The surface covered by this nanobody belongs to a DUF1273 domain-containing protein from Clostridia. It spans strands, helices and the loops between them, with hydrophobic side chains scattered among charged ones.

Target sequence: MITCTFAGHREVFGSCTQKIENALETLIENEDTLYCYVGGMGEFDGFSAAAVRNLKRKYPNKEIRLTLVLPYMQQKLNEYKEYYETSFDDILIPAELAEIHYKRAIPARNRWLVDNSDYLIAMVWRDFGGAYTTLRYAQKQGKKIILLER

Starting nanobody: QVQLVESGGGSVQAGGSLRLSCAASGSTFNIRTTGWFRQAPGKEREGVAALLSRFGITYYADSVKGRFTVSLDNAKNTVYLQMNSLKPEDTALYYCAASKDLILIFRTENKYQYWGQGTQVTVSA

Co-folded model of the target and the binder:
Amino acid sequence: MITCTFAGHREVFGSCTQKIENALETLIENEDTLYCYVGGMGEFDGFSAAAVRNLKRKYPNKEIRLTLVLPYMQQKLNEYKEYYETSFDDILIPAELAEIHYKRAIPARNRWLVDNSDYLIAMVWRDFGGAYTTLRYAQKQGKKIILLER
Amino acid sequence: QVQLVESGGGSVQAGGSLRLSCAASGSTFNIRTTGWFRQAPGKEREGVAALLSRFGITYYADSVKGRFTVSLDNAKNTVYLQMNSLKPEDTALYYCAASKDLILIFRTENKYQYWGQGTQVTVSA
Repeated sequence: MITCTFAGHREVFGSCTQKIENALETLIENEDTLYCYVGGMGEFDGFSAAAVRNLKRKYPNKEIRLTLVLPYMQQKLNEYKEYYETSFDDILIPAELAEIHYKRAIPARNRWLVDNSDYLIAMVWRDFGGAYTTLRYAQKQGKKIILLER
Repeated sequence: QVQLVESGGGSVQAGGSLRLSCAASGSTFNIRTTGWFRQAPGKEREGVAALLSRFGITYYADSVKGRFTVSLDNAKNTVYLQMNSLKPEDTALYYCAASKDLILIFRTENKYQYWGQGTQVTVSA
């Protein structure tokens, strides 16, 4: 079983879904189970989710799961329930985030994604911002990193 | 730290009803999601229903929507699964499970830390 999460900058022209999909395919060459965690708030998270869904269709014999991980409860989950039920295998708000101030909740959720993953697939070309911070944290924690080029 | 005990299982004819109970004891103040799972002979265990008690939000598997209802009695620390219009394919060992996480879609059983022993439900044709 392999676990994976994603980090990337928002300013992506065109779709990087194929690059992410190719990276995911290398992870499952000798594995039957892949659990992917996304934060769901940016364009790169959207491309990452699309890549995972493409793999689920391409490899129906493998157990490929897509989990949305949120920092706190959000009203839109109830308002758009059908969309969320059909778009993700699971939606999770980790207990570890319950006491975190909302202004710090997204960085804490990003650290949770890294802590609960073997791999980070990253598309980072700036040395600042949330995706860069997530990449640096993954490096510090000794996680396996697949860097994608722009 | 949390004990879960299921009850209310038994045998019933197709079209009948049963109500399962999951009584929780111990340090229950941190429990945020309660789920019902079932395992038919020779099959993988599957999620049936979940309740996020503090938000009043429920989720059901497609196979049981409209027939099963989950509810909570806070005074007794007990979650119920009301099962109506039962079918032979509902025959399974039913488990109550609890999690400290908010699990809004209940398919991932590895996020449930506490499990009951299970109660048998048998539905005859």

Every structure and outcome here was computed, and none was measured. Each step put substitutions into the template, the best nanobody so far. Numbering is sequential along each chain and follows no antibody scheme.

In the first step, L52F+L102V+R107T+K111R was predicted to make the nanobody bind better, and the result became the template. The starting design had no reliable docking position. Now Val102 in CDR3 lay against the target's Ile93, with backbone hydrogen bonding like that between paired strands, and Thr107 hydrogen-bonded to the target backbone at Asp89. Arg111 only grazed the target's Leu92 and Trp112, while Phe52 in CDR2 made no lasting contact. No single substitution could take the credit.

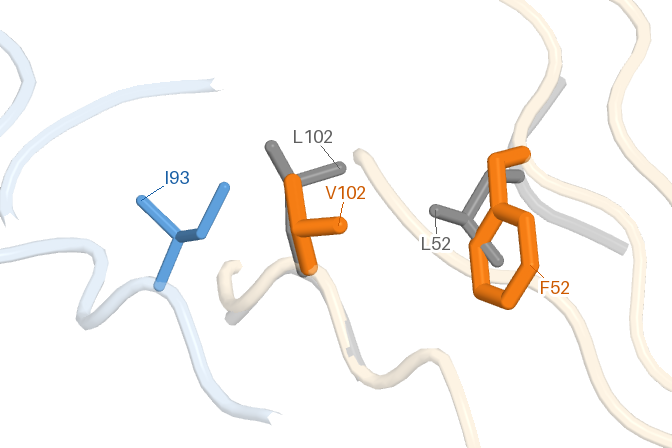
L102V and L52F with the target's Ile93, showing old side chains in gray, new ones in orange and target residues in blue. The close-ups each come from a single predicted structure, whose polar contacts are dashed; a bond that most other predictions lack is treated as absent in the text.

L104I appeared to impair predicted binding. Leu104 had rested on the target's Leu77 and Ile91, pairing backbones with the latter. Isoleucine kept all this and reached the target's Met73 too, while framework Lys65 gained a salt bridge to the target's Glu85. These contacts did not explain the decline.

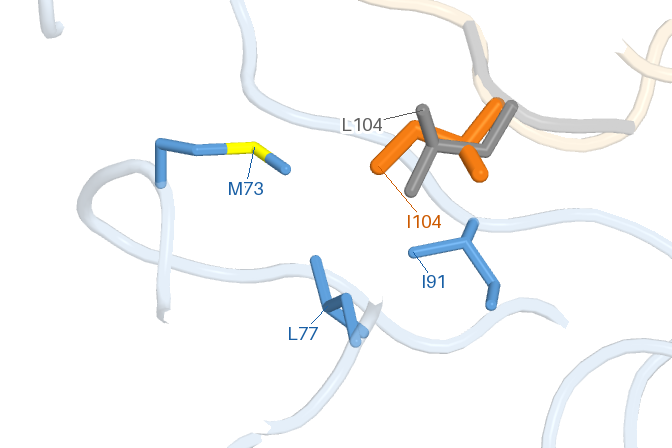
L104I beside the target's Met73, Leu77 and Ile91.

With V102E+I105R+T108S+Q113D, the nanobody was expected to bind less avidly than the template, and its placement became uncertain. Val102 had packed on the target's Ile93, Ile105 had covered its Glu85 and Asp89 through Ile91, and Thr108 had hydrogen-bonded to its Asp90. Gln113 had no regular partner. Putting glutamate against a hydrophobic isoleucine was one plausible cost.

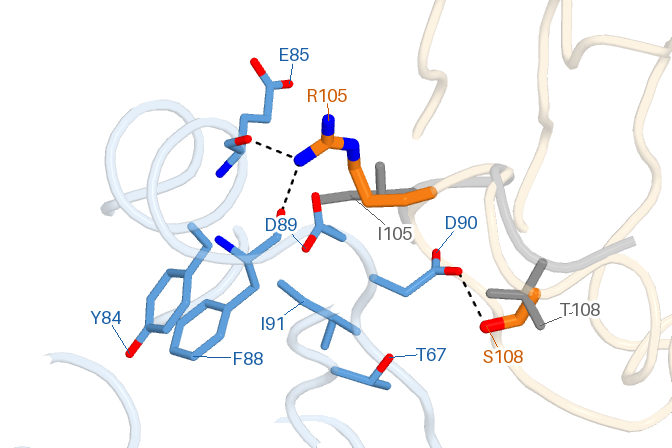
I105R and T108S near target residues including Glu85, Asp89, Asp90 and Ile91.

Following T58N+R111L, predicted binding fell sharply, and no dependable complex emerged. The backbone of Thr58 in CDR2 had hydrogen-bonded to the target's Lys81. Arg111 had made only glancing contacts, but its positive charge may have suited this acidic neighborhood.

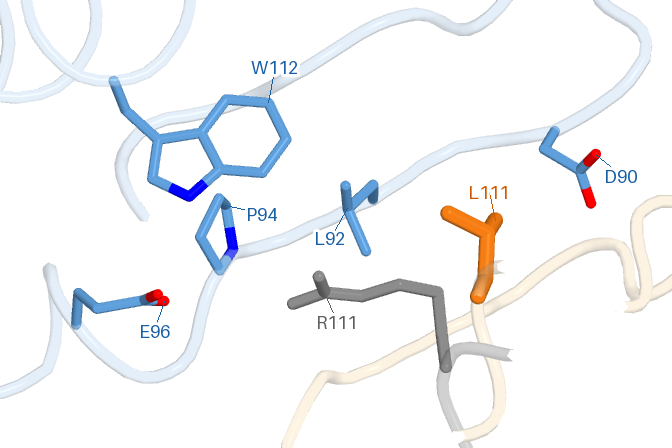
R111L with the target's Asp90, Leu92, Pro94, Glu96 and Trp112.

D101N+V102A+F106R+T107S made the nanobody bind worse in the prediction, though it stayed docked. Asn101 kept the aspartate's hydrogen bond to the target backbone at Ala95 and removed a like-charge encounter with Glu96, but lost the packing on Leu92. Ala102 still held the target's Ile93. Where Phe106 had brushed the target's Asp90, arginine bonded to its backbone at Glu85 and Phe88. Ser107 lost the threonine's hydrogen bond, and Leu104 left the target's Leu77. The losses apparently outweighed the gains.

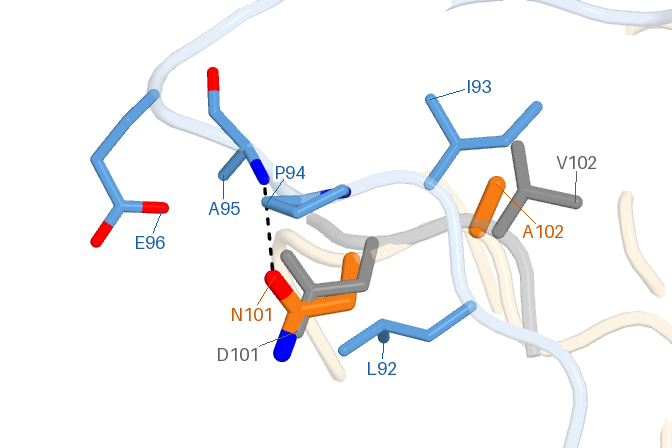
D101N and V102A along the target from Leu92 to Glu96.

K100P+D101L appeared to impair predicted binding severely, leaving no clear docking position. Lys100 had only skimmed the target's Ala95, but proline restricts the backbone and may have bent CDR3. Leucine at 101 also lacked the polar side chain needed to bond to the target backbone there.

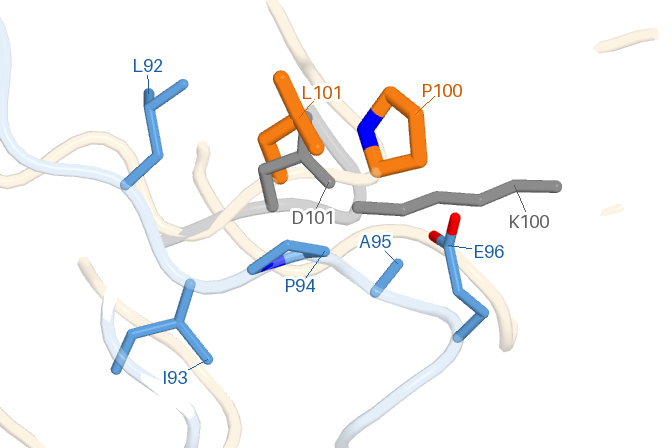
D101L and K100P opposite the target's Leu92 to Glu96.

The nanobody with R32L+D101E+R111K was expected to bind far less avidly than the template and could not be placed reliably. Arg32 in CDR1 had lightly touched the target's Ile93, Pro94, Ala95 and Ala98, and leucine removed its charge and reach. The other substitutions preserved charge, but glutamate is longer than aspartate and lysine offers fewer hydrogen-bond donors than arginine. Any of the three could have mattered.

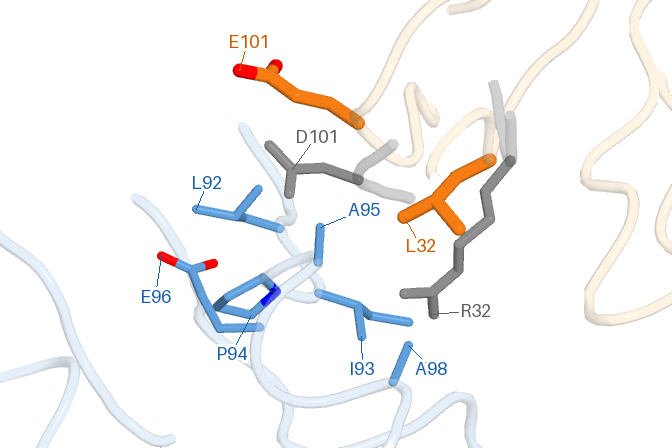
D101E and R32L near the target's Leu92 to Glu96 and Ala98.

After D101E+T107R+T108S, computed binding was reduced, and the docking was again uncertain. Asp101, Thr107 and Thr108 had hydrogen-bonded to the target's Ala95, Asp89 and Asp90, respectively. Changing their length or branching may have disturbed that geometry.

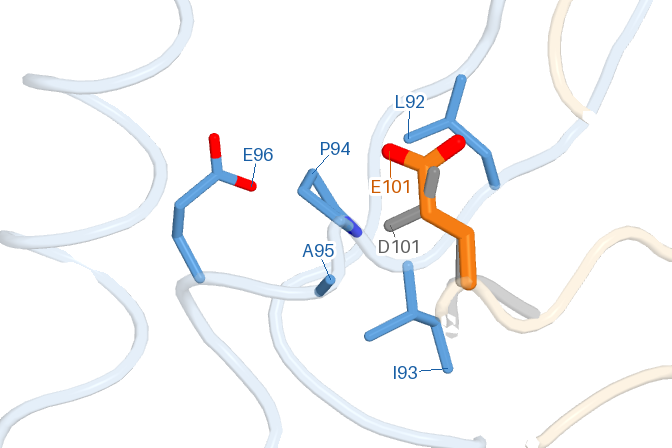
D101E beside the target's Leu92 to Glu96.

I105Q was predicted to make the nanobody bind much worse, with no convincing complex. Ile105 had packed against the target's Glu85, Asp89, Asp90 and Ile91. A neutral amide probably gave up hydrophobic contact without offering a charge to attract those acids.

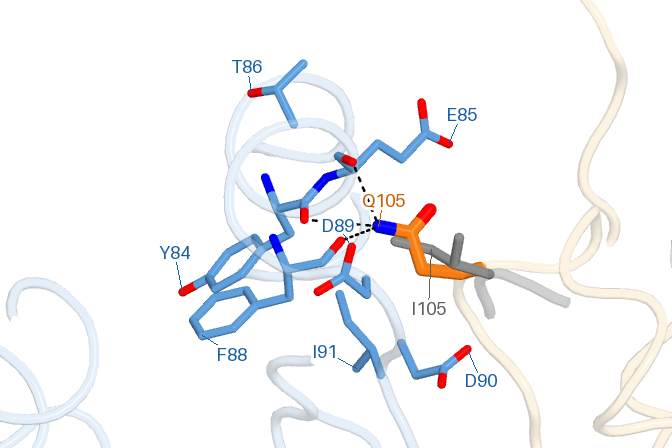
I105Q among target residues including Glu85, Asp89, Asp90 and Ile91.

I105R appeared to improve predicted binding and was carried into the template. Arginine gave up the target's Ile91 but still lay along Glu85, Asp89 and Asp90, and hydrogen-bonded to the Glu85 backbone. The nanobody backbone at 105 and 107 also bonded to the target's Asp90. A long, positively charged side chain plausibly supplied both packing and attraction, which suggested that the earlier four-substitution setback owed more to its companions.

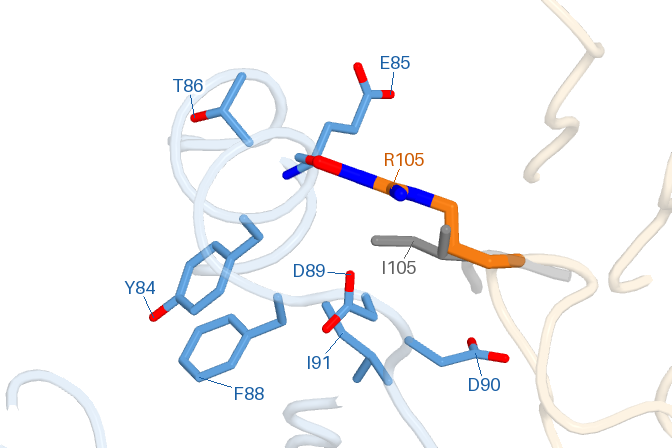
I105R with target residues including Glu85, Asp89, Asp90 and Ile91.

With Y59R+D101Y+L104I+F106L, the nanobody was expected to bind far less avidly than the template, and it lost its defined position. Tyr59 had packed on the target's Glu85, Leu104 had held its Ile91, and Phe106 had grazed its Asp90. Asp101 had fitted against the target's Leu92 and Pro94 while bonding to Ala95, a spot where tyrosine may have been too bulky.

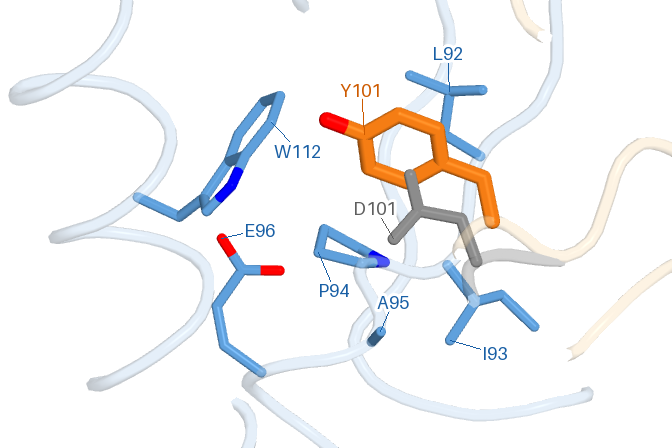
D101Y near the target's Leu92 to Glu96 and Trp112.

Following F55Y+L104I+R105L, predicted binding was greatly enhanced, giving a new template. Tyr55 in CDR2 rested on the target's Met73, as phenylalanine had. Ile104 kept its hold on the target's Ile91 and added a hydrogen bond from its backbone to Asp90. Leu105 lost arginine's bond to the target's Glu85 and its contact with Asp89, but still packed on Glu85 and Asp90. Thr107 and Thr108 gained hydrogen bonds to the target's Arg65. Since L104I alone had been unfavorable in an earlier template, its effect may have depended on its neighbors, or the other substitutions may have outweighed it.

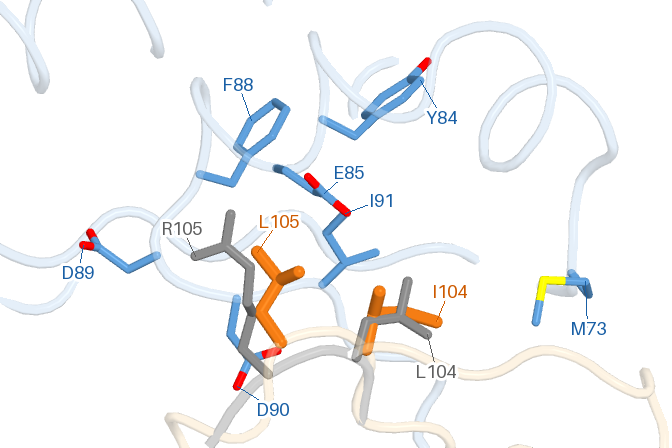
R105L and L104I with target residues including Met73, Glu85, Asp90 and Ile91.

F52L+Q113D made the nanobody bind better in the prediction, and both substitutions were kept. The restored Leu52 just reached the target's Met73, and position 113 still had no steady partner. Elsewhere, Arg54 formed a salt bridge with the target's Glu99, Arg32 settled on its Ala95 and Thr108 on its Asp90, although Tyr59, Leu105 and Thr107 each lost an interaction. The benefit was probably indirect.

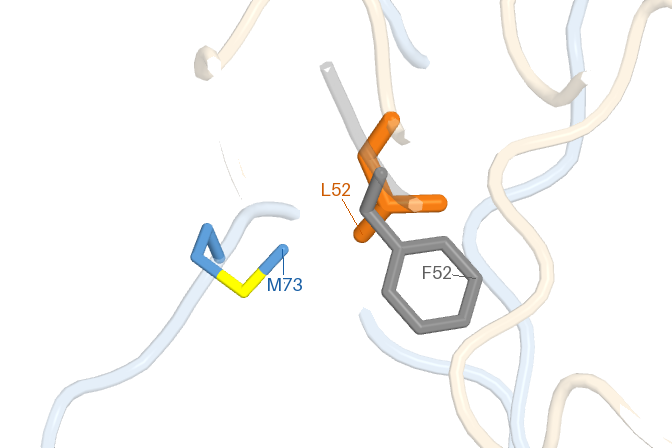
F52L beside the target's Met73.

S53T+I103L appeared to impair predicted binding. Neither serine nor threonine at 53 held onto the target. Ile103 had brushed the target's Ile91, and leucine brushed Leu92 as well, a difference too small to explain the result.

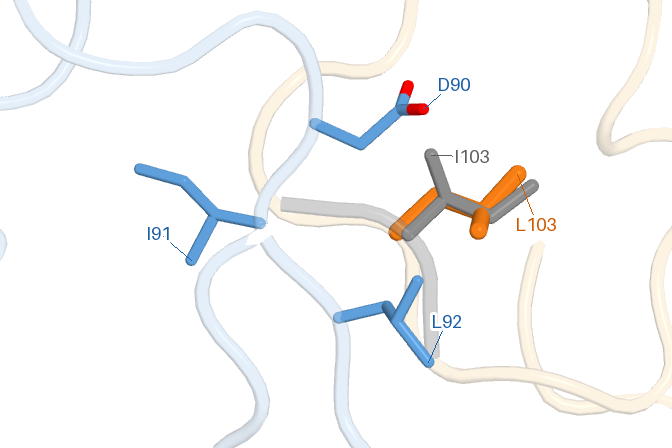
I103L near the target's Asp90, Ile91 and Leu92.

With I103L alone, the nanobody was expected to bind far less avidly than the template. Leu103 packed on the target's Leu92 and some contacts returned elsewhere, but Arg32 came away from the target's Ala95 and Ala98. Isoleucine branches next to the backbone and favors extended conformations, so it may have mattered mostly by shaping CDR3.

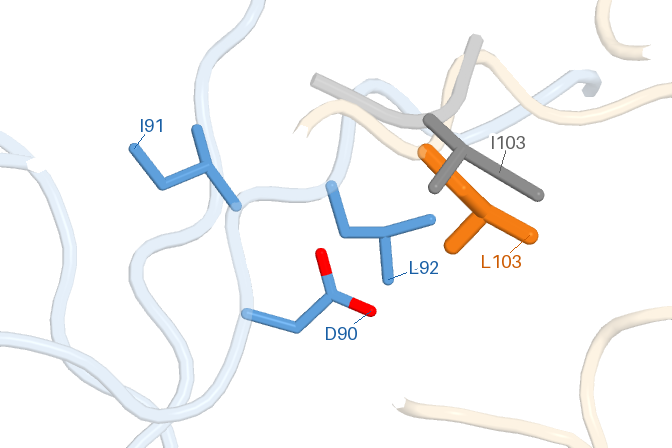
I103L opposite the target's Asp90, Ile91 and Leu92.

After T34F+I103L, computed binding was greatly reduced. Position 34 made no steady contact with either side chain. Leu103 only skimmed the target's Asp90 to Leu92, and Thr108 gained a hydrogen bond to that aspartate. The contacts offered no clear cause, but every design with Leu103 had fared worse.

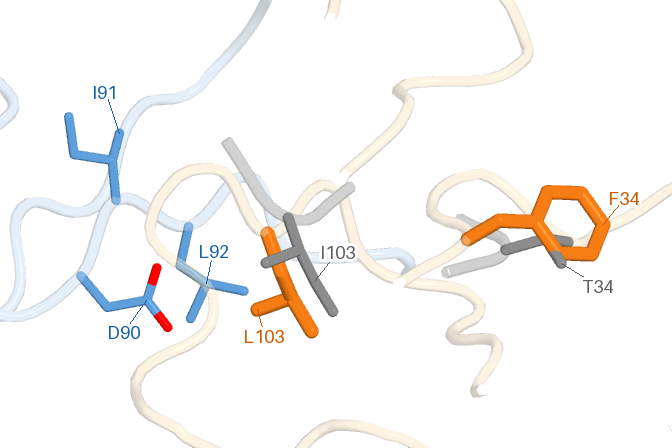
I103L and T34F with the target's Asp90, Ile91 and Leu92.

The best design overall was the template produced by F52L+Q113D. It had a confidently modelled interface and was predicted to bind far better than the start, from which it differed by F55Y+L102V+L104I+I105L+R107T+K111R+Q113D.

Final nanobody: QVQLVESGGGSVQAGGSLRLSCAASGSTFNIRTTGWFRQAPGKEREGVAALLSRYGITYYADSVKGRFTVSLDNAKNTVYLQMNSLKPEDTALYYCAASKDVIILFTTENRYDYWGQGTQVTVSA

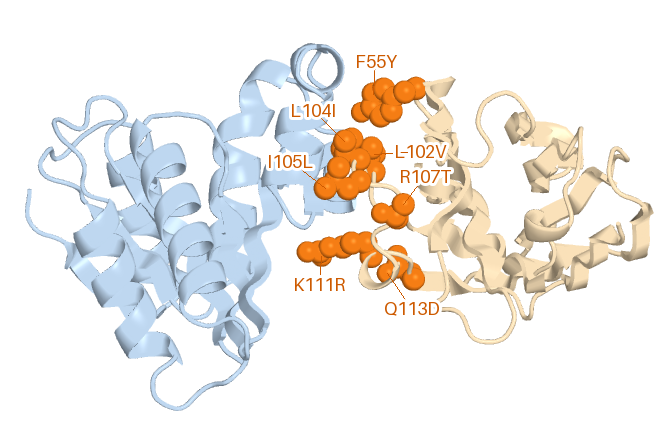
The whole final complex, with the target in pale blue, the nanobody in pale orange and side chains that differ from the start as orange spheres.

For this target, the predictions favored a CDR3 running alongside the target's Asp90 to Ala95. Hydrophobic Val102 and Ile104 paired backbones with the target's Ile93 and Ile91, with Ile104 also covering Met73 and Leu77, and isoleucine was preferred at 103 between them. Position 105 suited a hydrophobic side chain or arginine against the target's Glu85 and Asp90. Short, polar Asp101 bonded to the target backbone at Ala95 despite the nearby Glu96. Around this core, Tyr55 covered the target's Met73, Thr108 packed on its Asp90, and arginines met its acids: Arg32 and Arg54 at Glu99, and Arg111 at Asp90.

The clearest things to avoid in the predictions were Gln105 and Leu103. Replacing Asp101 or Arg111 also went with weaker predicted binding every time, although those substitutions were only tried alongside others.